The target is a DUF6894 family protein from Hyphomicrobium; the sequence shown may be one domain of it.

Target sequence: MRYYFHLVCETVICIDHIGQELESLREAKAEAARIARERATSEPGARWAVSVVNDDNKEVLRLPVADAALTG

The binder is a minibinder of 78 residues, and this is the starting design: PSPEERARQERRKEEVSAEMDRLGAELLAKGDYSEEDIYEVFLELARLIREAGLVEDLFEKLEEIGTELIAELKRRRQ

Co-folded model of the target and the binder:
Amino acid sequence: MRYYFHLVCETVICIDHIGQELESLREAKAEAARIARERATSEPGARWAVSVVNDDNKEVLRLPVADAALTG
Amino acid sequence: PSPEERARQERRKEEVSAEMDRLGAELLAKGDYSEEDIYEVFLELARLIREAGLVEDLFEKLEEIGTELIAELKRRRQ
Repeated sequence: MRYYFHLVCETVICIDHIGQELESLREAKAEAARIARERATSEPGARWAVSVVNDDNKEVLRLPVADAALTG
Repeated sequence: PSPEERARQERRKEEVSAEMDRLGAELLAKGDYSEEDIYEVFLELARLIREAGLVEDLFEKLEEIGTELIAELKRRRQ
């Protein structure tokens, strides 16, 4: 299934217009966590979140970047 | 593609672009909307261009509409 990993904050929405073909929601959650960690490193003061949207246009996860940094 | 196919594709792009504008304008016309409302419109616009096969053509327009909605929300909250 294809998942899209958008980046959102109060001021900007960054679209993932390519997406990734993944085998499960578990893989999508892992990829969202990876993206969140990268953003936390590069922009630590911003309140970003990773929004994961599936092919049915449903947001299946919204992972705040701050939460990803806390869970390691 | 033939000249006729190109014209058909341009008409479809124009039609989808107009629908994107209409959806954005519907939200702007509300007296009050939230970040959640903006994201709902964003997801619908993203779906619209994906279903039309026009993502490469229209994703920049999608980002522009989102930026306009965010900027207007911030202005209303001052």

The binder meets the target through its second and third helices. On the target, the site combines strand residues (Tyr4, His6, Val8, Val12, Ile13, Ser51, Val53 and Arg62) with loop residues (Thr11, Ile15, His17, Asn57 and Glu59). It is therefore a largely greasy surface with polar and charged groups among and around it. In the starting design, the binder's Tyr39, Phe42, Leu43, Arg47 and Arg50 reach it from helix 2, and Val55, Phe59, Leu62, Glu63 and Ile70 from helix 3.

Structures and binding effects alike are computed: they are a model's reasonable guesses, not laboratory results. Each trial is compared with the working design, which changes only when a substitution is predicted to improve it.

### Trial 1: leucine 43 to isoleucine

If the binder is edited by leucine 43 to isoleucine, it is predicted to bind the target less strongly, and the working design stays as it is. Leu43, on helix 2, packs against the target's Val53, while its backbone hydrogen-bonds to Asn57. The variant has no reliably predicted placement, so its own contacts cannot be read. Isoleucine is equally greasy but branches differently, which suggests that side-chain shape matters here.

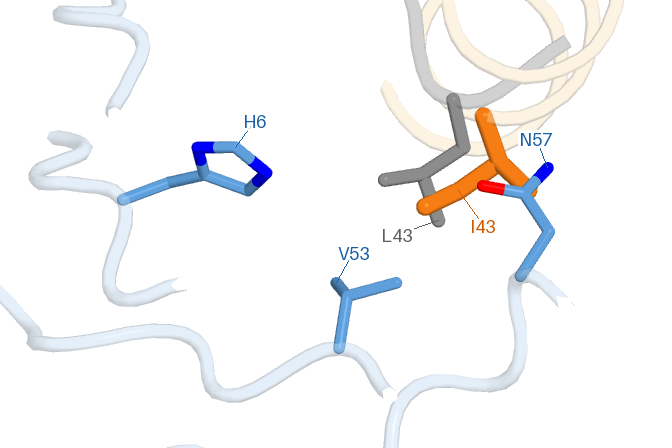
Leucine 43 to isoleucine, with the old side chain in gray, the new one in orange and the target's His6, Val53 and Asn57 in blue. Here and below, any dashes link polar atoms that lie close in one sampled model; the text counts only contacts that most of the models share.

### Trial 2: tyrosine 39 to asparagine

By the model's reckoning, the asparagine 39 variant is a weaker binder than the working design, so Tyr39 is kept. This helix 2 residue lies against the target's Val8, Ile13, Ser51 and Arg62 and hydrogen-bonds to Ser51. With asparagine, the model no longer settles on a trustworthy complex. A likely reason is the loss of the large aromatic ring, which a small polar side chain cannot replace.

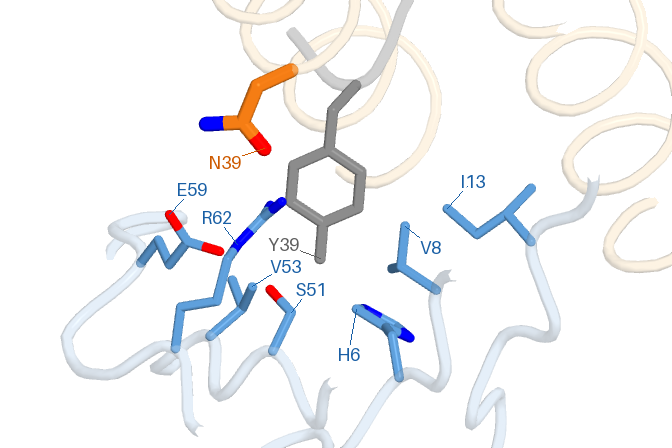
Tyrosine 39 to asparagine, beside the target's His6, Val8, Ile13, Ser51, Val53, Glu59 and Arg62.

### Trial 3: lysine 74 to glutamine

On this prediction, lysine 74 to glutamine would make binding no different, and the working design keeps its lysine. Residue 74 is on helix 3, where lysine only grazes the target's Glu10 and Thr11. Glutamine makes the same slight contacts. The positive charge is lost, but with so little contact it probably contributes little.

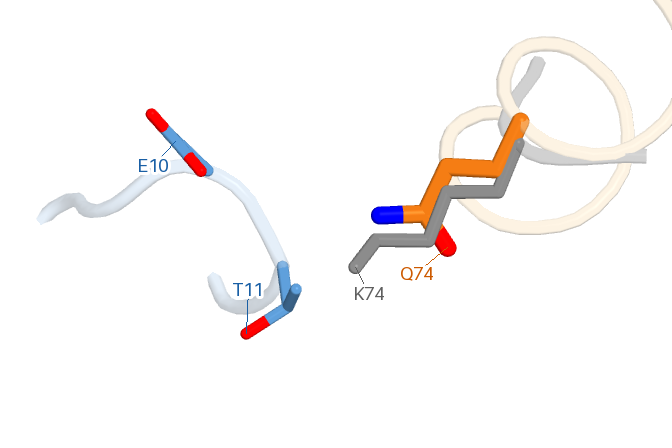
Lysine 74 to glutamine, near the target's Glu10 and Thr11.

### Trial 4: tyrosine 39 to phenylalanine

Here tyrosine 39 to phenylalanine lowers predicted binding, and tyrosine stays. The substitution keeps the aromatic ring that lies over the target's Val8, Ile13, Ser51 and Arg62, but removes the hydroxyl group, and with it the side chain's means of hydrogen-bonding to Ser51. The variant's pose is too uncertain to show what replaces these contacts. The inference is that the ring alone is not enough.

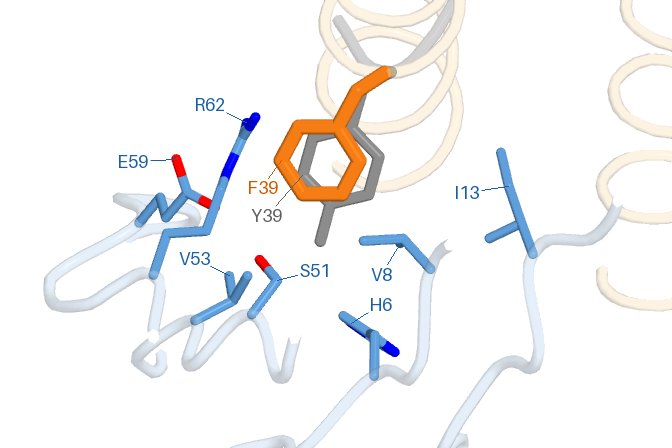
Tyrosine 39 to phenylalanine, beside the target's His6, Val8, Ile13, Ser51, Val53, Glu59 and Arg62.

### Trial 5: arginine 50 to phenylalanine

Assuming the binder acquires arginine 50 to phenylalanine, its complex with the target is expected to be less stable, so the working design is unchanged. Arg50, on helix 2, packs against the target's Tyr4 and hydrogen-bonds to Asn57. Phenylalanine could still offer a greasy surface to Tyr4, but it has neither charge nor hydrogen-bonding groups, which may be why the model loses confidence in the complex.

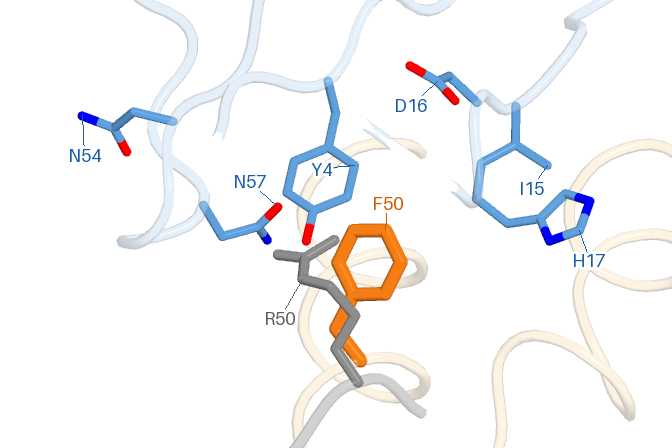
Arginine 50 to phenylalanine, near the target's Tyr4, Ile15, Asp16, His17, Asn54 and Asn57.

### Trial 6: arginine 50 to methionine

If arginine 50 becomes methionine, the binder is predicted to hold the target less strongly, and arginine is retained. The contacts at stake are again packing on the target's Tyr4 and a hydrogen bond to Asn57. Methionine is long and flexible, as arginine is, but uncharged, and no dependable pose results. Length without a polar end seems insufficient.

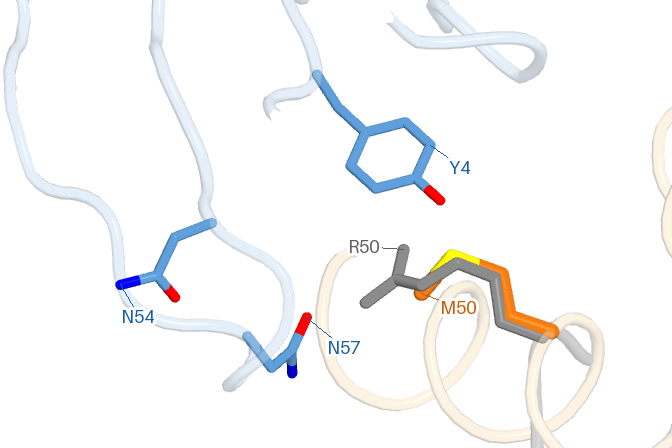
Arginine 50 to methionine, laid onto the earlier design's pose, with the target's Tyr4, Asn54 and Asn57.

### Trial 7: leucine 43 to asparagine

By the model's reckoning, the asparagine 43 variant is a weaker binder than the working design, which keeps Leu43. The leucine side chain rests on the target's Val53, and the residue's backbone hydrogen-bonds to Asn57. Asparagine puts a polar group where a greasy one met valine, a plausible reason for the loss, although the uncertain pose leaves the new contacts unknown.

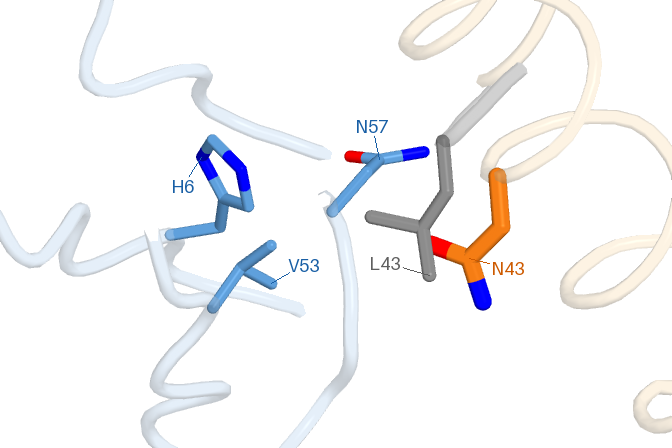
Leucine 43 to asparagine, with the target's His6, Val53 and Asn57.

### Trial 8: tyrosine 39 to alanine

On this prediction, tyrosine 39 to alanine would make binding weaker, and the working design stands. Alanine removes both the ring that covers the target's Val8, Ile13, Ser51 and Arg62 and the hydroxyl group. The model then finds no placement it trusts. So small a side chain probably leaves much of this surface uncovered.

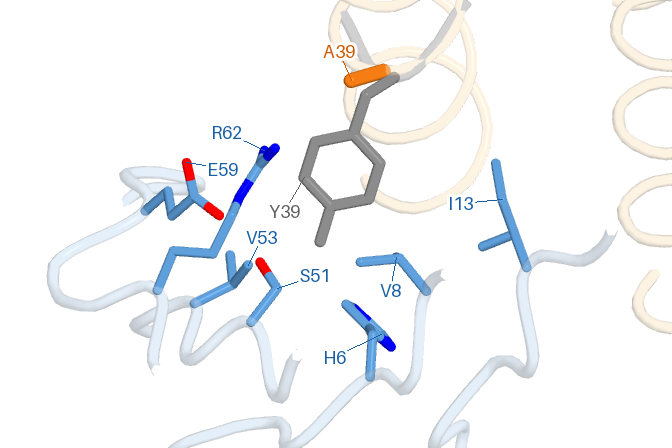
Tyrosine 39 to alanine, laid onto the earlier design's pose, with the target's His6, Val8, Ile13, Ser51, Val53, Glu59 and Arg62.

### Trial 9: phenylalanine 59 to arginine

Here phenylalanine 59 to arginine raises predicted binding, and Arg59 enters the working design. Phe59, on helix 3, packs against the target's Ile15 and His17; arginine gives up Ile15 and only brushes His17. The contacts therefore do not explain the gain. At most, they suggest that a greasy aromatic ring is not required at this position.

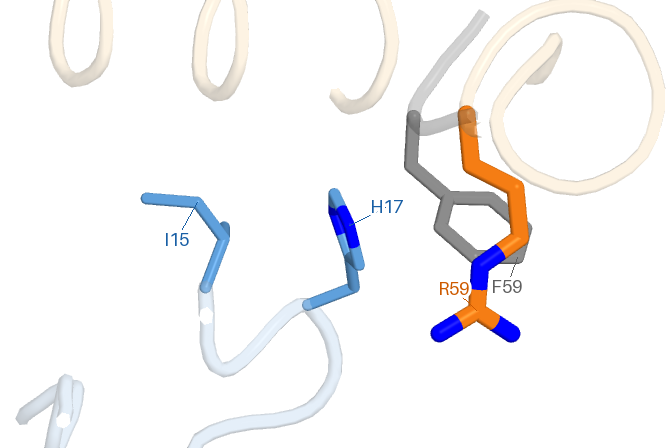
Phenylalanine 59 to arginine, near the target's Ile15 and His17.

### Trial 10: leucine 43 to threonine

Assuming the working design, now with Arg59, acquires leucine 43 to threonine, its complex with the target is predicted to be far less stable. Leu43 is kept, with its packing on the target's Val53 and its backbone hydrogen bond to Asn57. Threonine is smaller and more polar than leucine, so it probably fills the space beside Val53 poorly. Its pose is not reliable.

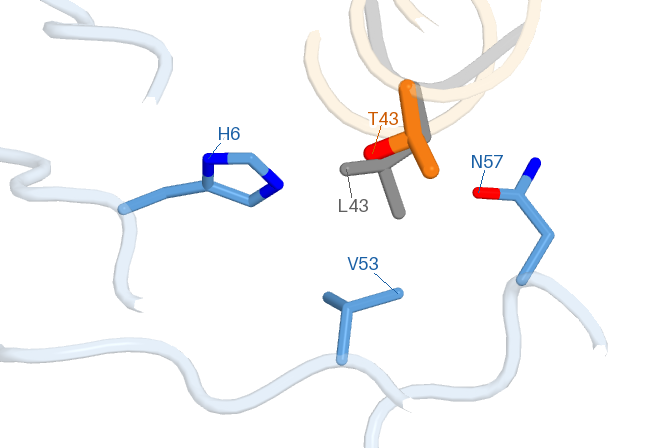
Leucine 43 to threonine, laid onto the earlier design's pose, with the target's His6, Val53 and Asn57.

### Trial 11: alanine 46 to arginine

If alanine 46 is replaced by arginine, the binder is predicted to bind the target far less strongly, and alanine remains. Ala46 is a small helix 2 residue that packs on the target's Ile15. Arginine is much larger and charged, and it probably cannot be accommodated so close to a greasy neighbor. No credible arrangement of the complex emerges.

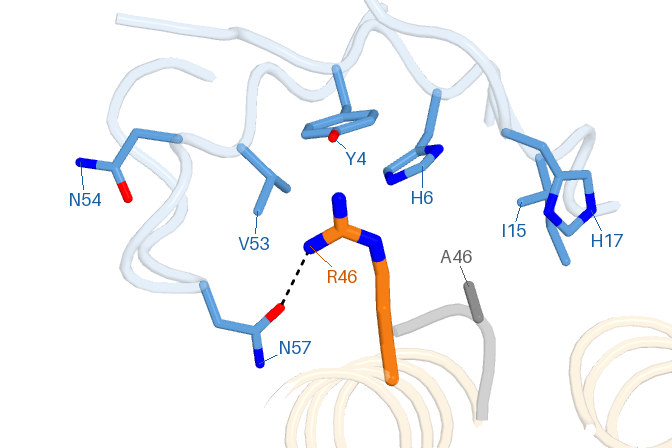
Alanine 46 to arginine, near the target's Tyr4, His6, Ile15, His17, Val53, Asn54 and Asn57.

### Trial 12: isoleucine 49 to histidine

By the model's reckoning, the histidine 49 variant is as good a binder as the working design, which nevertheless keeps isoleucine. Either residue, on helix 2, makes only marginal contact with the target's His17. The binder's Val55 also loses its packing on His17 in the variant, without a predicted penalty. This edge of the interface appears to carry little weight.

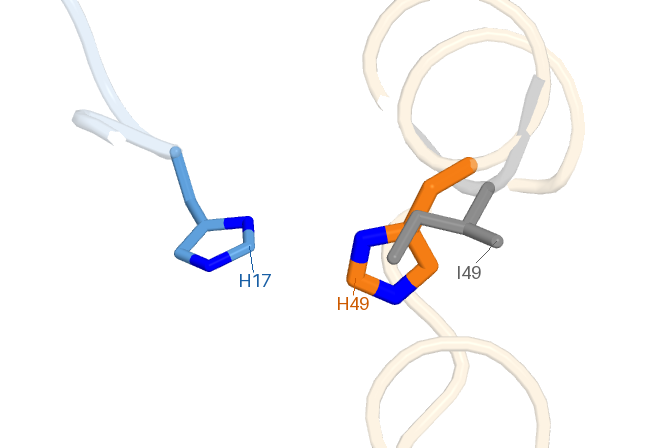
Isoleucine 49 to histidine, near the target's His17.

### Trial 13: glutamate 36 to leucine

On this prediction, glutamate 36 to leucine would make binding much weaker, so Glu36 stays. This helix 2 residue forms a salt bridge with the target's Arg62, although it also lies near the like-charged Glu59. Leucine has no charge to pair with Arg62, the likeliest cause of the drop. The variant's own pose is unclear.

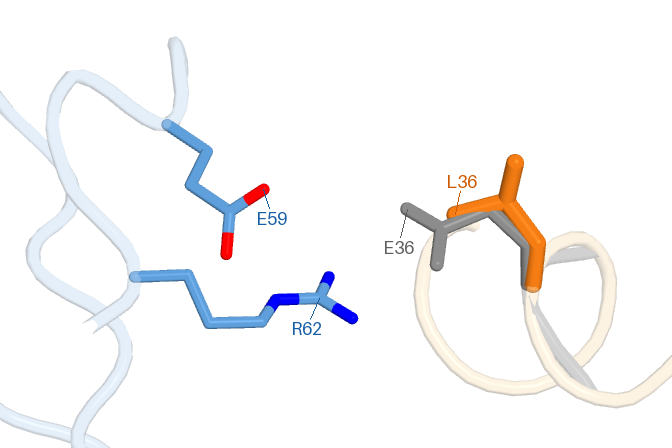
Glutamate 36 to leucine, laid onto the earlier design's pose, with the target's Glu59 and Arg62.

### Trial 14: arginine 50 to isoleucine

Here arginine 50 to isoleucine lowers predicted binding by a wide margin, and arginine is kept. In the current working design, Arg50 both packs on and hydrogen-bonds to the target's Tyr4. Isoleucine is shorter and has no polar group with which to keep that bond, which plausibly accounts for the loss. Its position cannot be predicted with confidence.

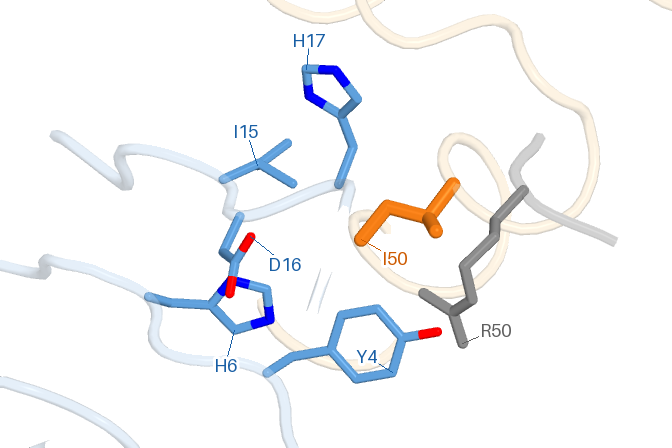
Arginine 50 to isoleucine, near the target's Tyr4, His6, Ile15, Asp16 and His17.

### Trial 15: glutamate 35 to valine

Assuming the binder acquires glutamate 35 to valine, its complex with the target is predicted to be more stable, and Val35 joins Arg59 in the working design. Glu35, on helix 2, has no steady contact with the target; valine lightly touches Cys9 and Glu10. Nearby, the binder's Tyr39 gains packing on His6 but loses it on Arg62, and Glu36 is no longer close to Glu59. Removing a negative charge near the target's Glu10 may help.

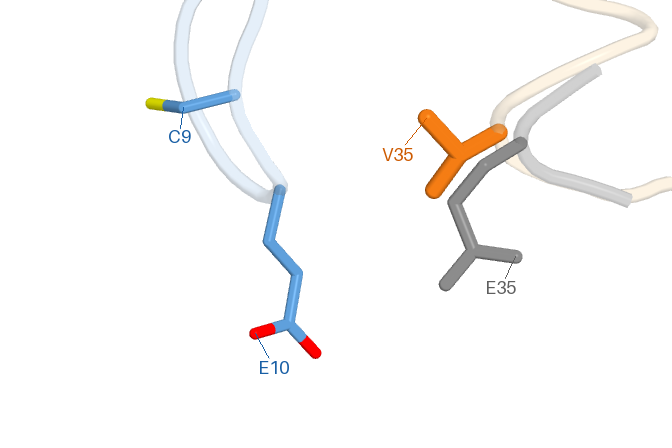
Glutamate 35 to valine, near the target's Cys9 and Glu10.

### Trial 16: phenylalanine 42 to leucine

If phenylalanine 42 becomes leucine, the binder is predicted to bind the target far more strongly, and Leu42 is carried forward. Both side chains, on helix 2, pack on the target's Ile13 and Ile15. The binder's Ile70 also gains packing on Thr11. These contacts hardly account for so large a gain, though the smaller, non-aromatic leucine may simply fit better between its neighbors.

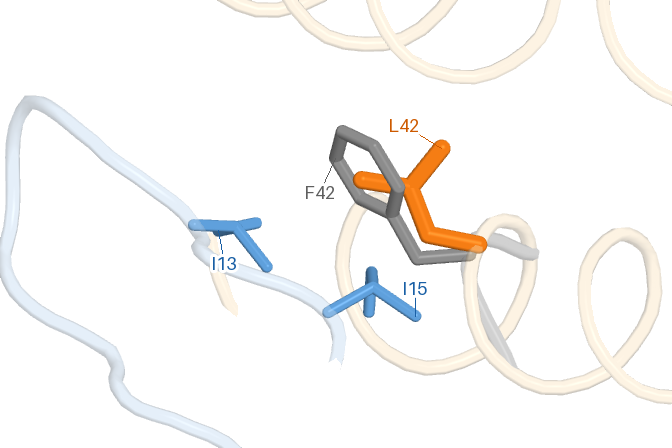
Phenylalanine 42 to leucine, near the target's Ile13 and Ile15.

### The best design and what the target wants

The best design overall is the last working design, which carries Arg59, Val35 and Leu42 and is predicted to bind far more strongly than the start: PSPEERARQERRKEEVSAEMDRLGAELLAKGDYSVEDIYEVLLELARLIREAGLVEDLREKLEEIGTELIAELKRRRQ

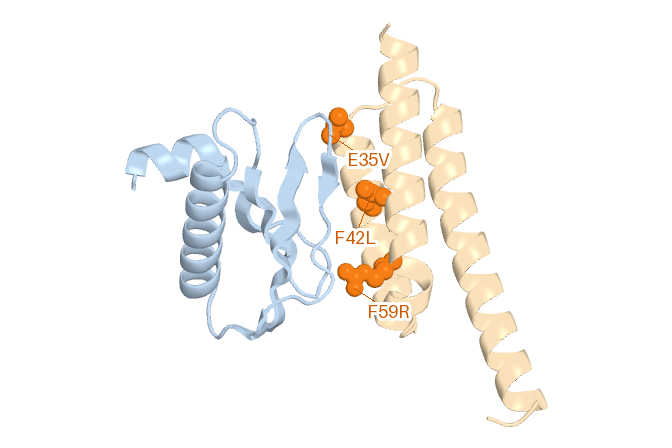
The whole final complex, with the target in pale blue, the binder in pale orange and the side chains that differ from the start as orange spheres.

The predictions favor a binder whose helix 2 carries most of the interface. Position 39 wants tyrosine: asparagine, phenylalanine and alanine all do worse, so both ring and hydroxyl seem to count beside Val8, Ile13 and Ser51. Position 43 wants leucine against Val53, since isoleucine, asparagine and threonine all fail to match it. Position 50 wants arginine near Tyr4, as none of the uncharged phenylalanine, methionine or isoleucine replaces it.

Glutamate suits position 36, opposite Arg62, and small alanine suits position 46, beside Ile15; each rests on a single substitution. Leucine is preferred to phenylalanine at position 42, over Ile13 and Ile15, and valine to glutamate at position 35, near Glu10. Arginine is favored over phenylalanine at position 59, for reasons the contacts leave open. Positions 49 and 74 tolerate the one change tried at each.

What to avoid, on these predictions, is uncharged side chains at 36 and 50, bulk and charge at 46, and any trimming of Tyr39. Ile38, Arg47, Val55 and Ile70 also touch the target in the final model, but no substitution tests them, so their importance remains open.